Interviewer: The target is Immunity protein 26 from Flavobacteriaceae: MTITGTINQVFPRFYYKEGKKINYYELLVSYNFYNGVNEILLLAKDFDKRDLNNKEQLFVFEFDIASKFVNDKLMTDFYLQSYKKVNNQNENPLIVIRTYFEKSGFEVLNKQEVKKRVKVFGKFTSIHRNQPPLFCYFWEDNHFLVDINKVSKIQLNCRSLPYKDKYISNVEVWRTMENDNFIGSIL

The starting minibinder is: MSRERFSRLFLNEGAIYLMEQANKGRDLEDAFREFASAAYAKAPPEFRDIVEAFKSDDMVRRVVALFEENRHLDPHDIAKLMYREFVA

Here is the predicted structure of the unmutated complex.
Amino acid sequence: MTITGTINQVFPRFYYKEGKKINYYELLVSYNFYNGVNEILLLAKDFDKRDLNNKEQLFVFEFDIASKFVNDKLMTDFYLQSYKKVNNQNENPLIVIRTYFEKSGFEVLNKQEVKKRVKVFGKFTSIHRNQPPLFCYFWEDNHFLVDINKVSKIQLNCRSLPYKDKYISNVEVWRTMENDNFIGSIL
Amino acid sequence: MSRERFSRLFLNEGAIYLMEQANKGRDLEDAFREFASAAYAKAPPEFRDIVEAFKSDDMVRRVVALFEENRHLDPHDIAKLMYREFVA
């Protein structure tokens, strides 16, 4: 997964594994998503602290999605793999979250009513060996965006929202880009 | 695929395209004409009449006017307004 954005804040973090203290960082990144701005929390093993010197510096971030559905709860983490400075004076790419490429359809696992809307939780299963499933949701009133029978390429809306003293990460199916429907291939 | 689903998907892709082109400062009537023409060329025969209805100068103007009035909304919501106004 690839995004282009700015680093807003960095949180030093740690956890214990087998009695050892493991240090890591949470990078809060802002990126444009159509007519809005998303925030995403990227989990990083390391970063260069000098990259905080210019808050307007653009970077390209490569990250992986770790998702699971346990006890009717979607749990998502975004793991930073790499990042790189972008020259703002050249063609700036539009900030677009790359799609997770799956050939199999969407398996519904649960539905949750939220006010007057329904979240449909489920997974995309890769046809490729040893690729983990992508657990995500879509709004039921947007069902036409998700071809549950045939999905070859999807666009994701990956974002993190503040909740108390932490951020909660989510993956929403934004649209299907390449499917048996000819229109998805226009873009 | 139903005619309703095709119409909703067509308008949703159109609203997304208009948003992308608006962010580039392009003339949106030109952009929507381009989109509708490309969609017509690729549409399954059974749905080409749906796309053709959006190729006229009057429909292009009306679609773009609705988009501009609602440009602050998420493209998915703009597409739902377009469906309600022009299809439903």

Designer: All structures and binding outcomes here are computed predictions, not measurements.

Interviewer: In the binder's first helix, E20 rests against target Y34, while K24 has no steady partner. Does E20L+K24N reduce the predicted affinity?

Designer: No, it raises it, so this variant becomes the parent, the design we build on. L20 meets target L94, and N24 grazes target N92. Leucine may suit these nonpolar surroundings better than glutamate, though either change could be responsible.

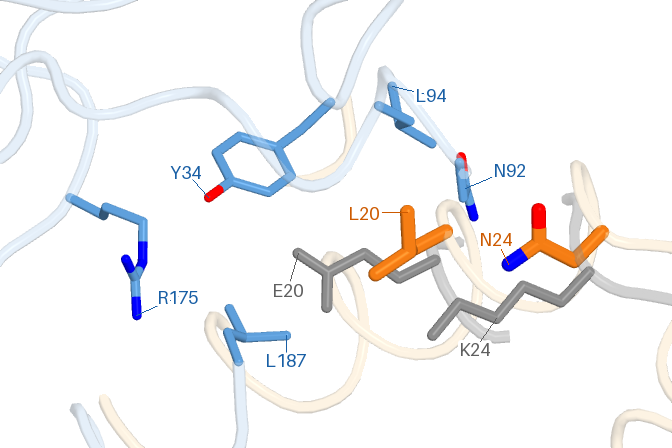
E20L+K24N near target Y34, N92 and L94, with old side chains gray, new ones orange and target residues blue. These views use one predicted model apiece and draw its polar contacts as dashes; the discussion ignores those that don't recur across predictions.

Interviewer: Binder N24 has that light contact, and loop residue D74 now hydrogen-bonds to target N35. Is predicted binding preserved in N24K+D74E?

Designer: No, it's greatly reduced. K24 still grazes target N92, and E74 touches N35 without the hydrogen bond. Glutamate's extra length may spoil the geometry.

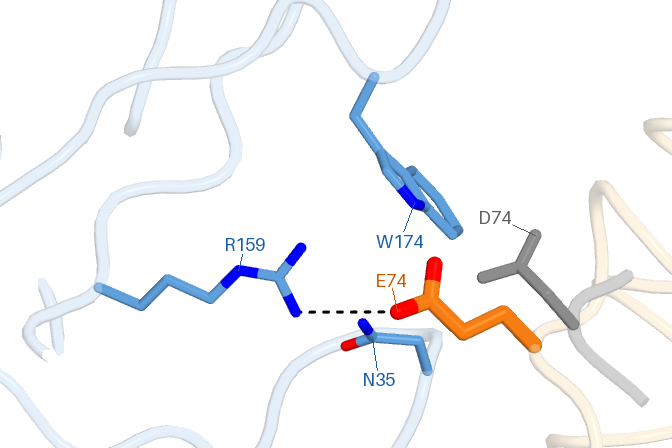
D74E beside target N35, R159 and W174.

Interviewer: Binder N12 lies against target F144. H76, in helix 5, touches target N142 and W174 and hydrogen-bonds to the latter's backbone. After N12F+H76G, does the modelled binder attach better?

Designer: No, far less well, with no reliable pose to inspect. Glycine removes the histidine side chain and tends to loosen helices, while phenylalanine may crowd the interface.

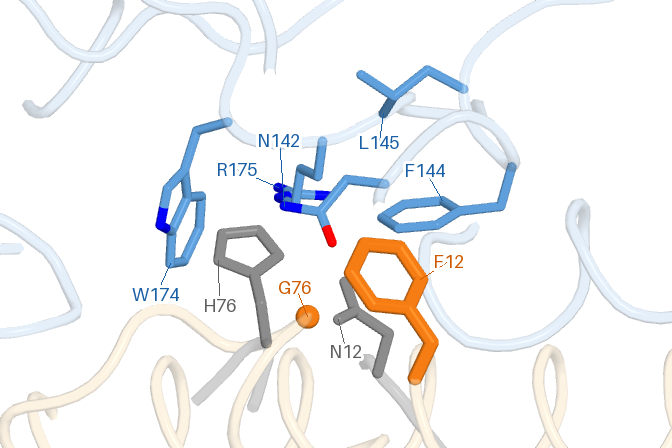
N12F+H76G among target N142, F144 and W174.

Interviewer: Binder A38, in helix 2, has no steady contact, while P75, in helix 5, sits against target N35 and W174. Suppose A38E+P75A were present. Would we expect a poorer binder?

Designer: Yes, a poorer one. E38 only brushes target I186, and A75 loses both contacts. Proline's ring may supply a fit and rigidity that alanine cannot.

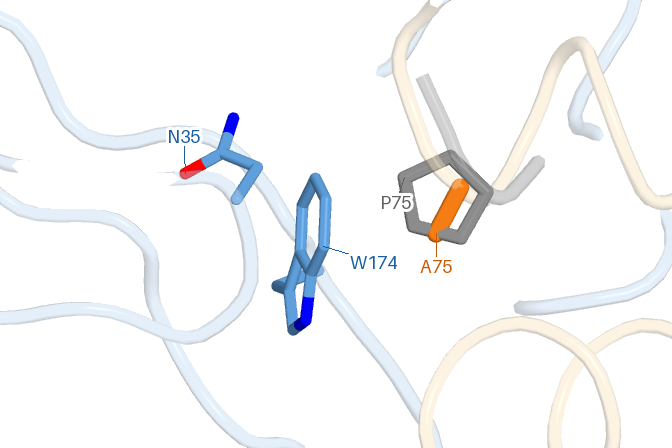
P75A beside target N35 and W174.

Interviewer: Binder R5 touches target F144, hydrogen-bonds to its backbone and forms a salt bridge with target E178. Binder L9 contacts target F144, T176 and I183. Does R5E+L9Y reduce the predicted affinity?

Designer: Yes, sharply. E5 loses both bonds and only skims target H143 and F144. Y9 bonds to the target's T176 backbone and meets F182. The charge reversal near target E178 and the loosened hold on F144 are both plausible causes.

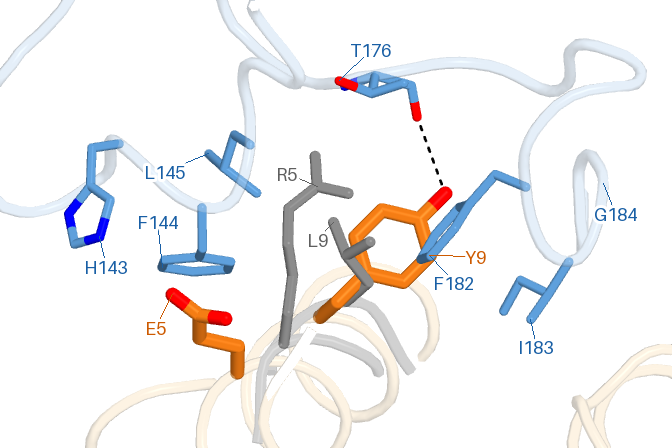
R5E+L9Y near target H143, F144, T176 and F182.

Interviewer: Binder L20 touches target L94, and P75 touches target N35 and W174. Is predicted binding preserved in L20E+P75Q?

Designer: No, it falls steeply, and no dependable pose emerges. Both changes swap nonpolar side chains for flexible polar ones, which may fit these surfaces poorly.

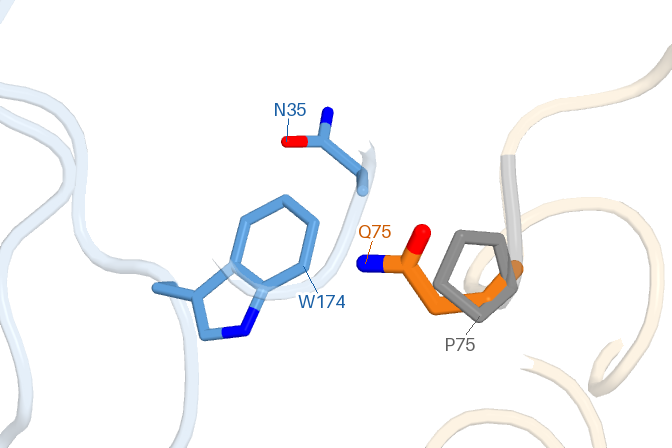
P75Q beside target N35 and W174.

Interviewer: Binder N12 contacts target F144, and F35, in helix 2, contacts target I186. After N12M+F35I, does the modelled binder attach better?

Designer: No, less well. M12 turns to target W174, I35 keeps I186, and binder M19 and P75 both lose target N35. Small shifts in packing may spread across the interface.

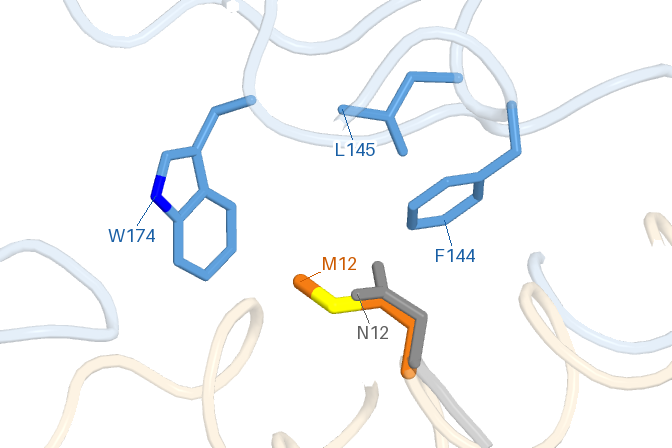
N12M among target F144, L145 and W174.

Interviewer: Binder R5 engages target F144 and E178, while E13 forms a salt bridge with target R175 and touches I183. Suppose R5V+E13V were present. Would we expect a poorer binder?

Designer: Yes, a much poorer one, without a trustworthy pose. Valine can make neither salt bridge and is less comfortable in a helix, so both changes may hurt.

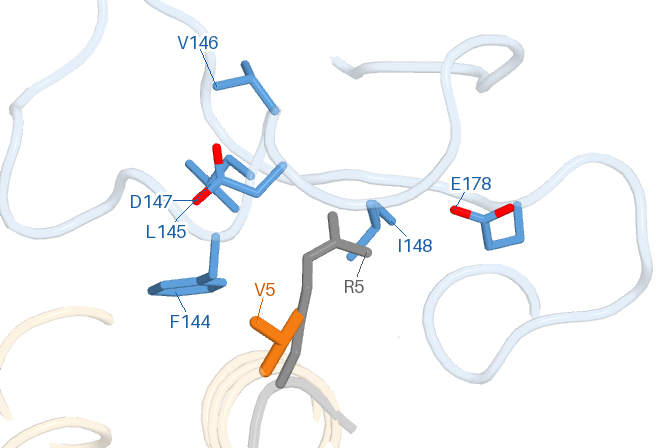
R5V near target F144, D147 and E178.

Interviewer: Binder N23, in helix 1, grazes target Y34. K42, in helix 2, touches target F182 and hydrogen-bonds to S185. Does N23K+K42Q reduce the predicted affinity?

Designer: No, it raises it, and this becomes the parent. K23 hydrogen-bonds to the target's Y34 backbone, and Q42 keeps both of lysine's contacts. Binder M19 also gains Y34, although L20 loses target L94, and D74 and P75 lose target N35. Lysine's reach at 23 may help, but it isn't tested alone.

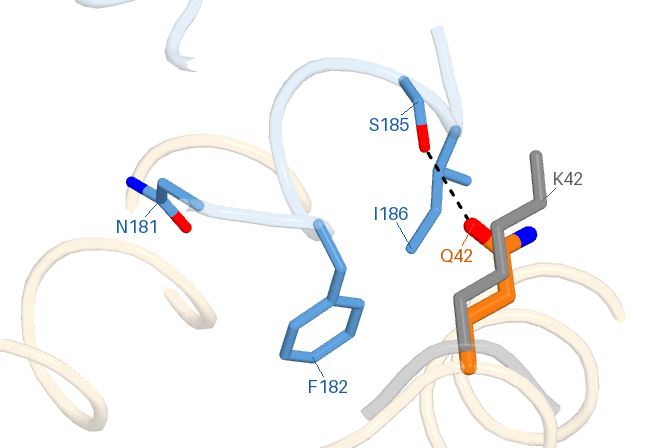
K42Q beside target F182, S185 and I186.

Interviewer: Binder L9 now touches target F144 and T176. E13 pairs with target R175 and lies against I183 and L187. Is predicted binding preserved in L9N+E13F?

Designer: No, it's greatly reduced, and the pose is uncertain. Asparagine is a poor substitute for leucine's oily surface, and phenylalanine cannot balance arginine's charge, so either could explain it.

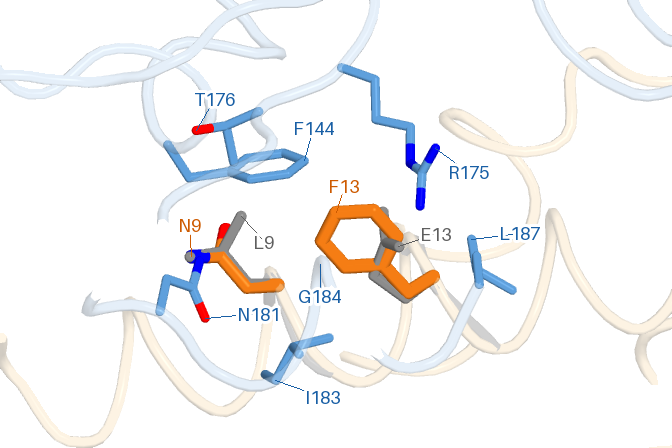
L9N+E13F laid onto the parent's pose, near target F144, R175, T176 and I183.

Interviewer: Binder R8 rests on target F144, and I16 on target Y34, W174, R175 and L187. After R8Y+I16N, does the modelled binder attach better?

Designer: No, about as before, so the parent stays. Y8 keeps target F144, while N16 keeps Y34 and hydrogen-bonds to W174. Binder D74 regains its bond to target N35, and K23 loses its bond to Y34. Gains and losses may cancel.

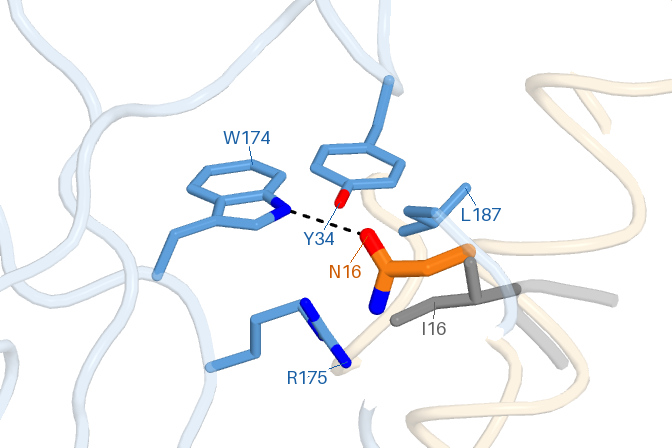
I16N among target Y34, W174, R175 and L187.

Interviewer: Binder F6 touches target F182, and E13 has its salt bridge to target R175. Suppose F6A+E13R were present. Would we expect a poorer binder?

Designer: Yes, a far poorer one. A6 still touches target F182, with less surface to offer. R13 pairs with target E178 and bonds to the T176 and I183 backbones, but puts positive charge beside R175. Every variant replacing E13 fares badly, suggesting its negative charge matters, though each also carries another change.

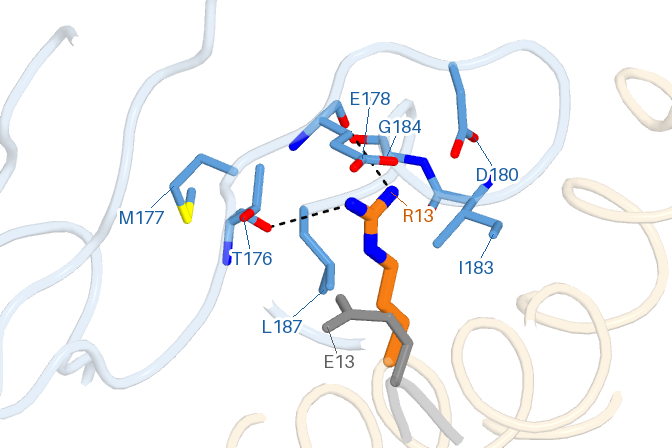
E13R near target T176, E178 and I183.

Interviewer: Binder A38 now brushes target I186. H76 touches target N142 and W174 and bonds to the W174 backbone. Does A38R+H76R reduce the predicted affinity?

Designer: No, it raises it, giving a new parent. R38 lies against target I186 and hydrogen-bonds to its backbone. R76 keeps the contact and bond with target W174 and adds a salt bridge to E172. Arginine's long arm and charged tip seem useful at both sites, though their shares can't be separated.

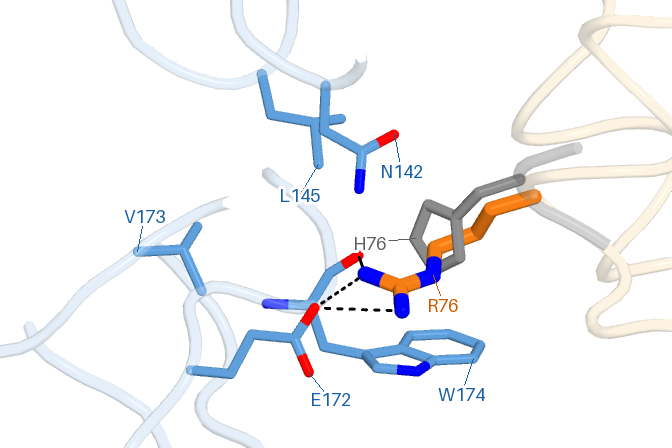
H76R beside target N142, E172 and W174.

Interviewer: Binder R8 touches target F144, and F10 touches target I183. Is predicted binding preserved in R8A+F10I?

Designer: No, it drops sharply. A8 still meets target F144, and I10 shifts to F182. The contacts explain little here, although both side chains shrink and may cover the target less fully.

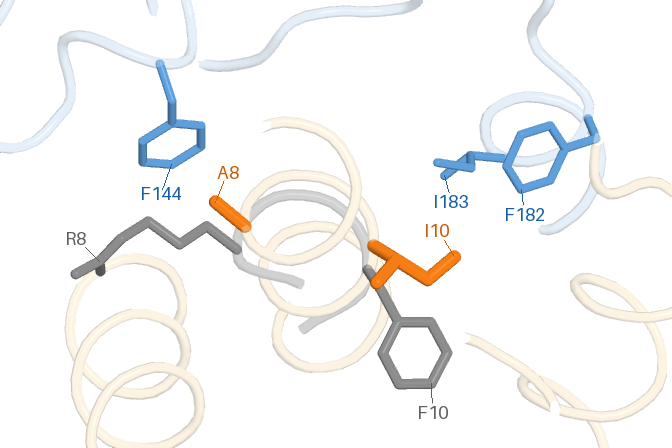
R8A+F10I near target F144, F182 and I183.

Interviewer: Binder Q42 now only skims target I183, S185 and I186, and P75 rests on target W174. After Q42V+P75S, does the modelled binder attach better?

Designer: No, much less well. V42 meets target F182 and I186, but S75 hardly reaches W174, and binder L9 and N12 lose target F144. All the variants replacing P75 do worse, which hints that its ring matters, though none isolates it.

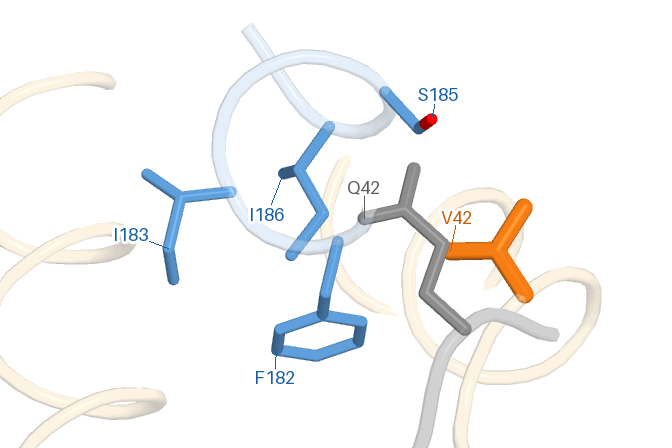
Q42V beside target F182, S185 and I186.

Interviewer: Which design comes out best?

Designer: The one carrying E20L+N23K+K24N+A38R+K42Q+H76R, with a confident modelled interface and far better predicted binding than the start. Its sequence is: MSRERFSRLFLNEGAIYLMLQAKNGRDLEDAFREFASRAYAQAPPEFRDIVEAFKSDDMVRRVVALFEENRHLDPRDIAKLMYREFVA

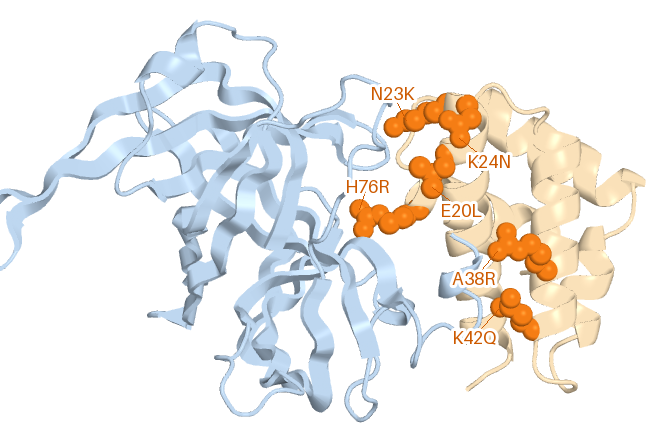
The final complex, with the target pale blue, the binder pale orange and side chains that differ from the start as orange spheres.

Interviewer: What does this target want from a binder?

Designer: The predictions favor a first helix that covers the target's exposed nonpolar residues: binder R5, R8, L9 and N12 around target F144, F6 and F10 on target F182 and I183, and M19 and L20 on target Y34. Binder F35 covers target I186, and P75 covers target W174.

They also favor matched charges, with binder E13 facing target R175, R76 facing target E172, and K80 facing target D141. Long basic side chains at binder positions 5, 23, 38 and 76 accompany hydrogen bonds to the target's backbone. Positions 8 and 16 accept tyrosine and asparagine together.

The predictions argue against reversing the charge at binder 5 or 13, replacing P75, shrinking F6 or F10, or putting bulky nonpolar residues at 12. Since the changes come in pairs, these preferences for single positions remain inferences.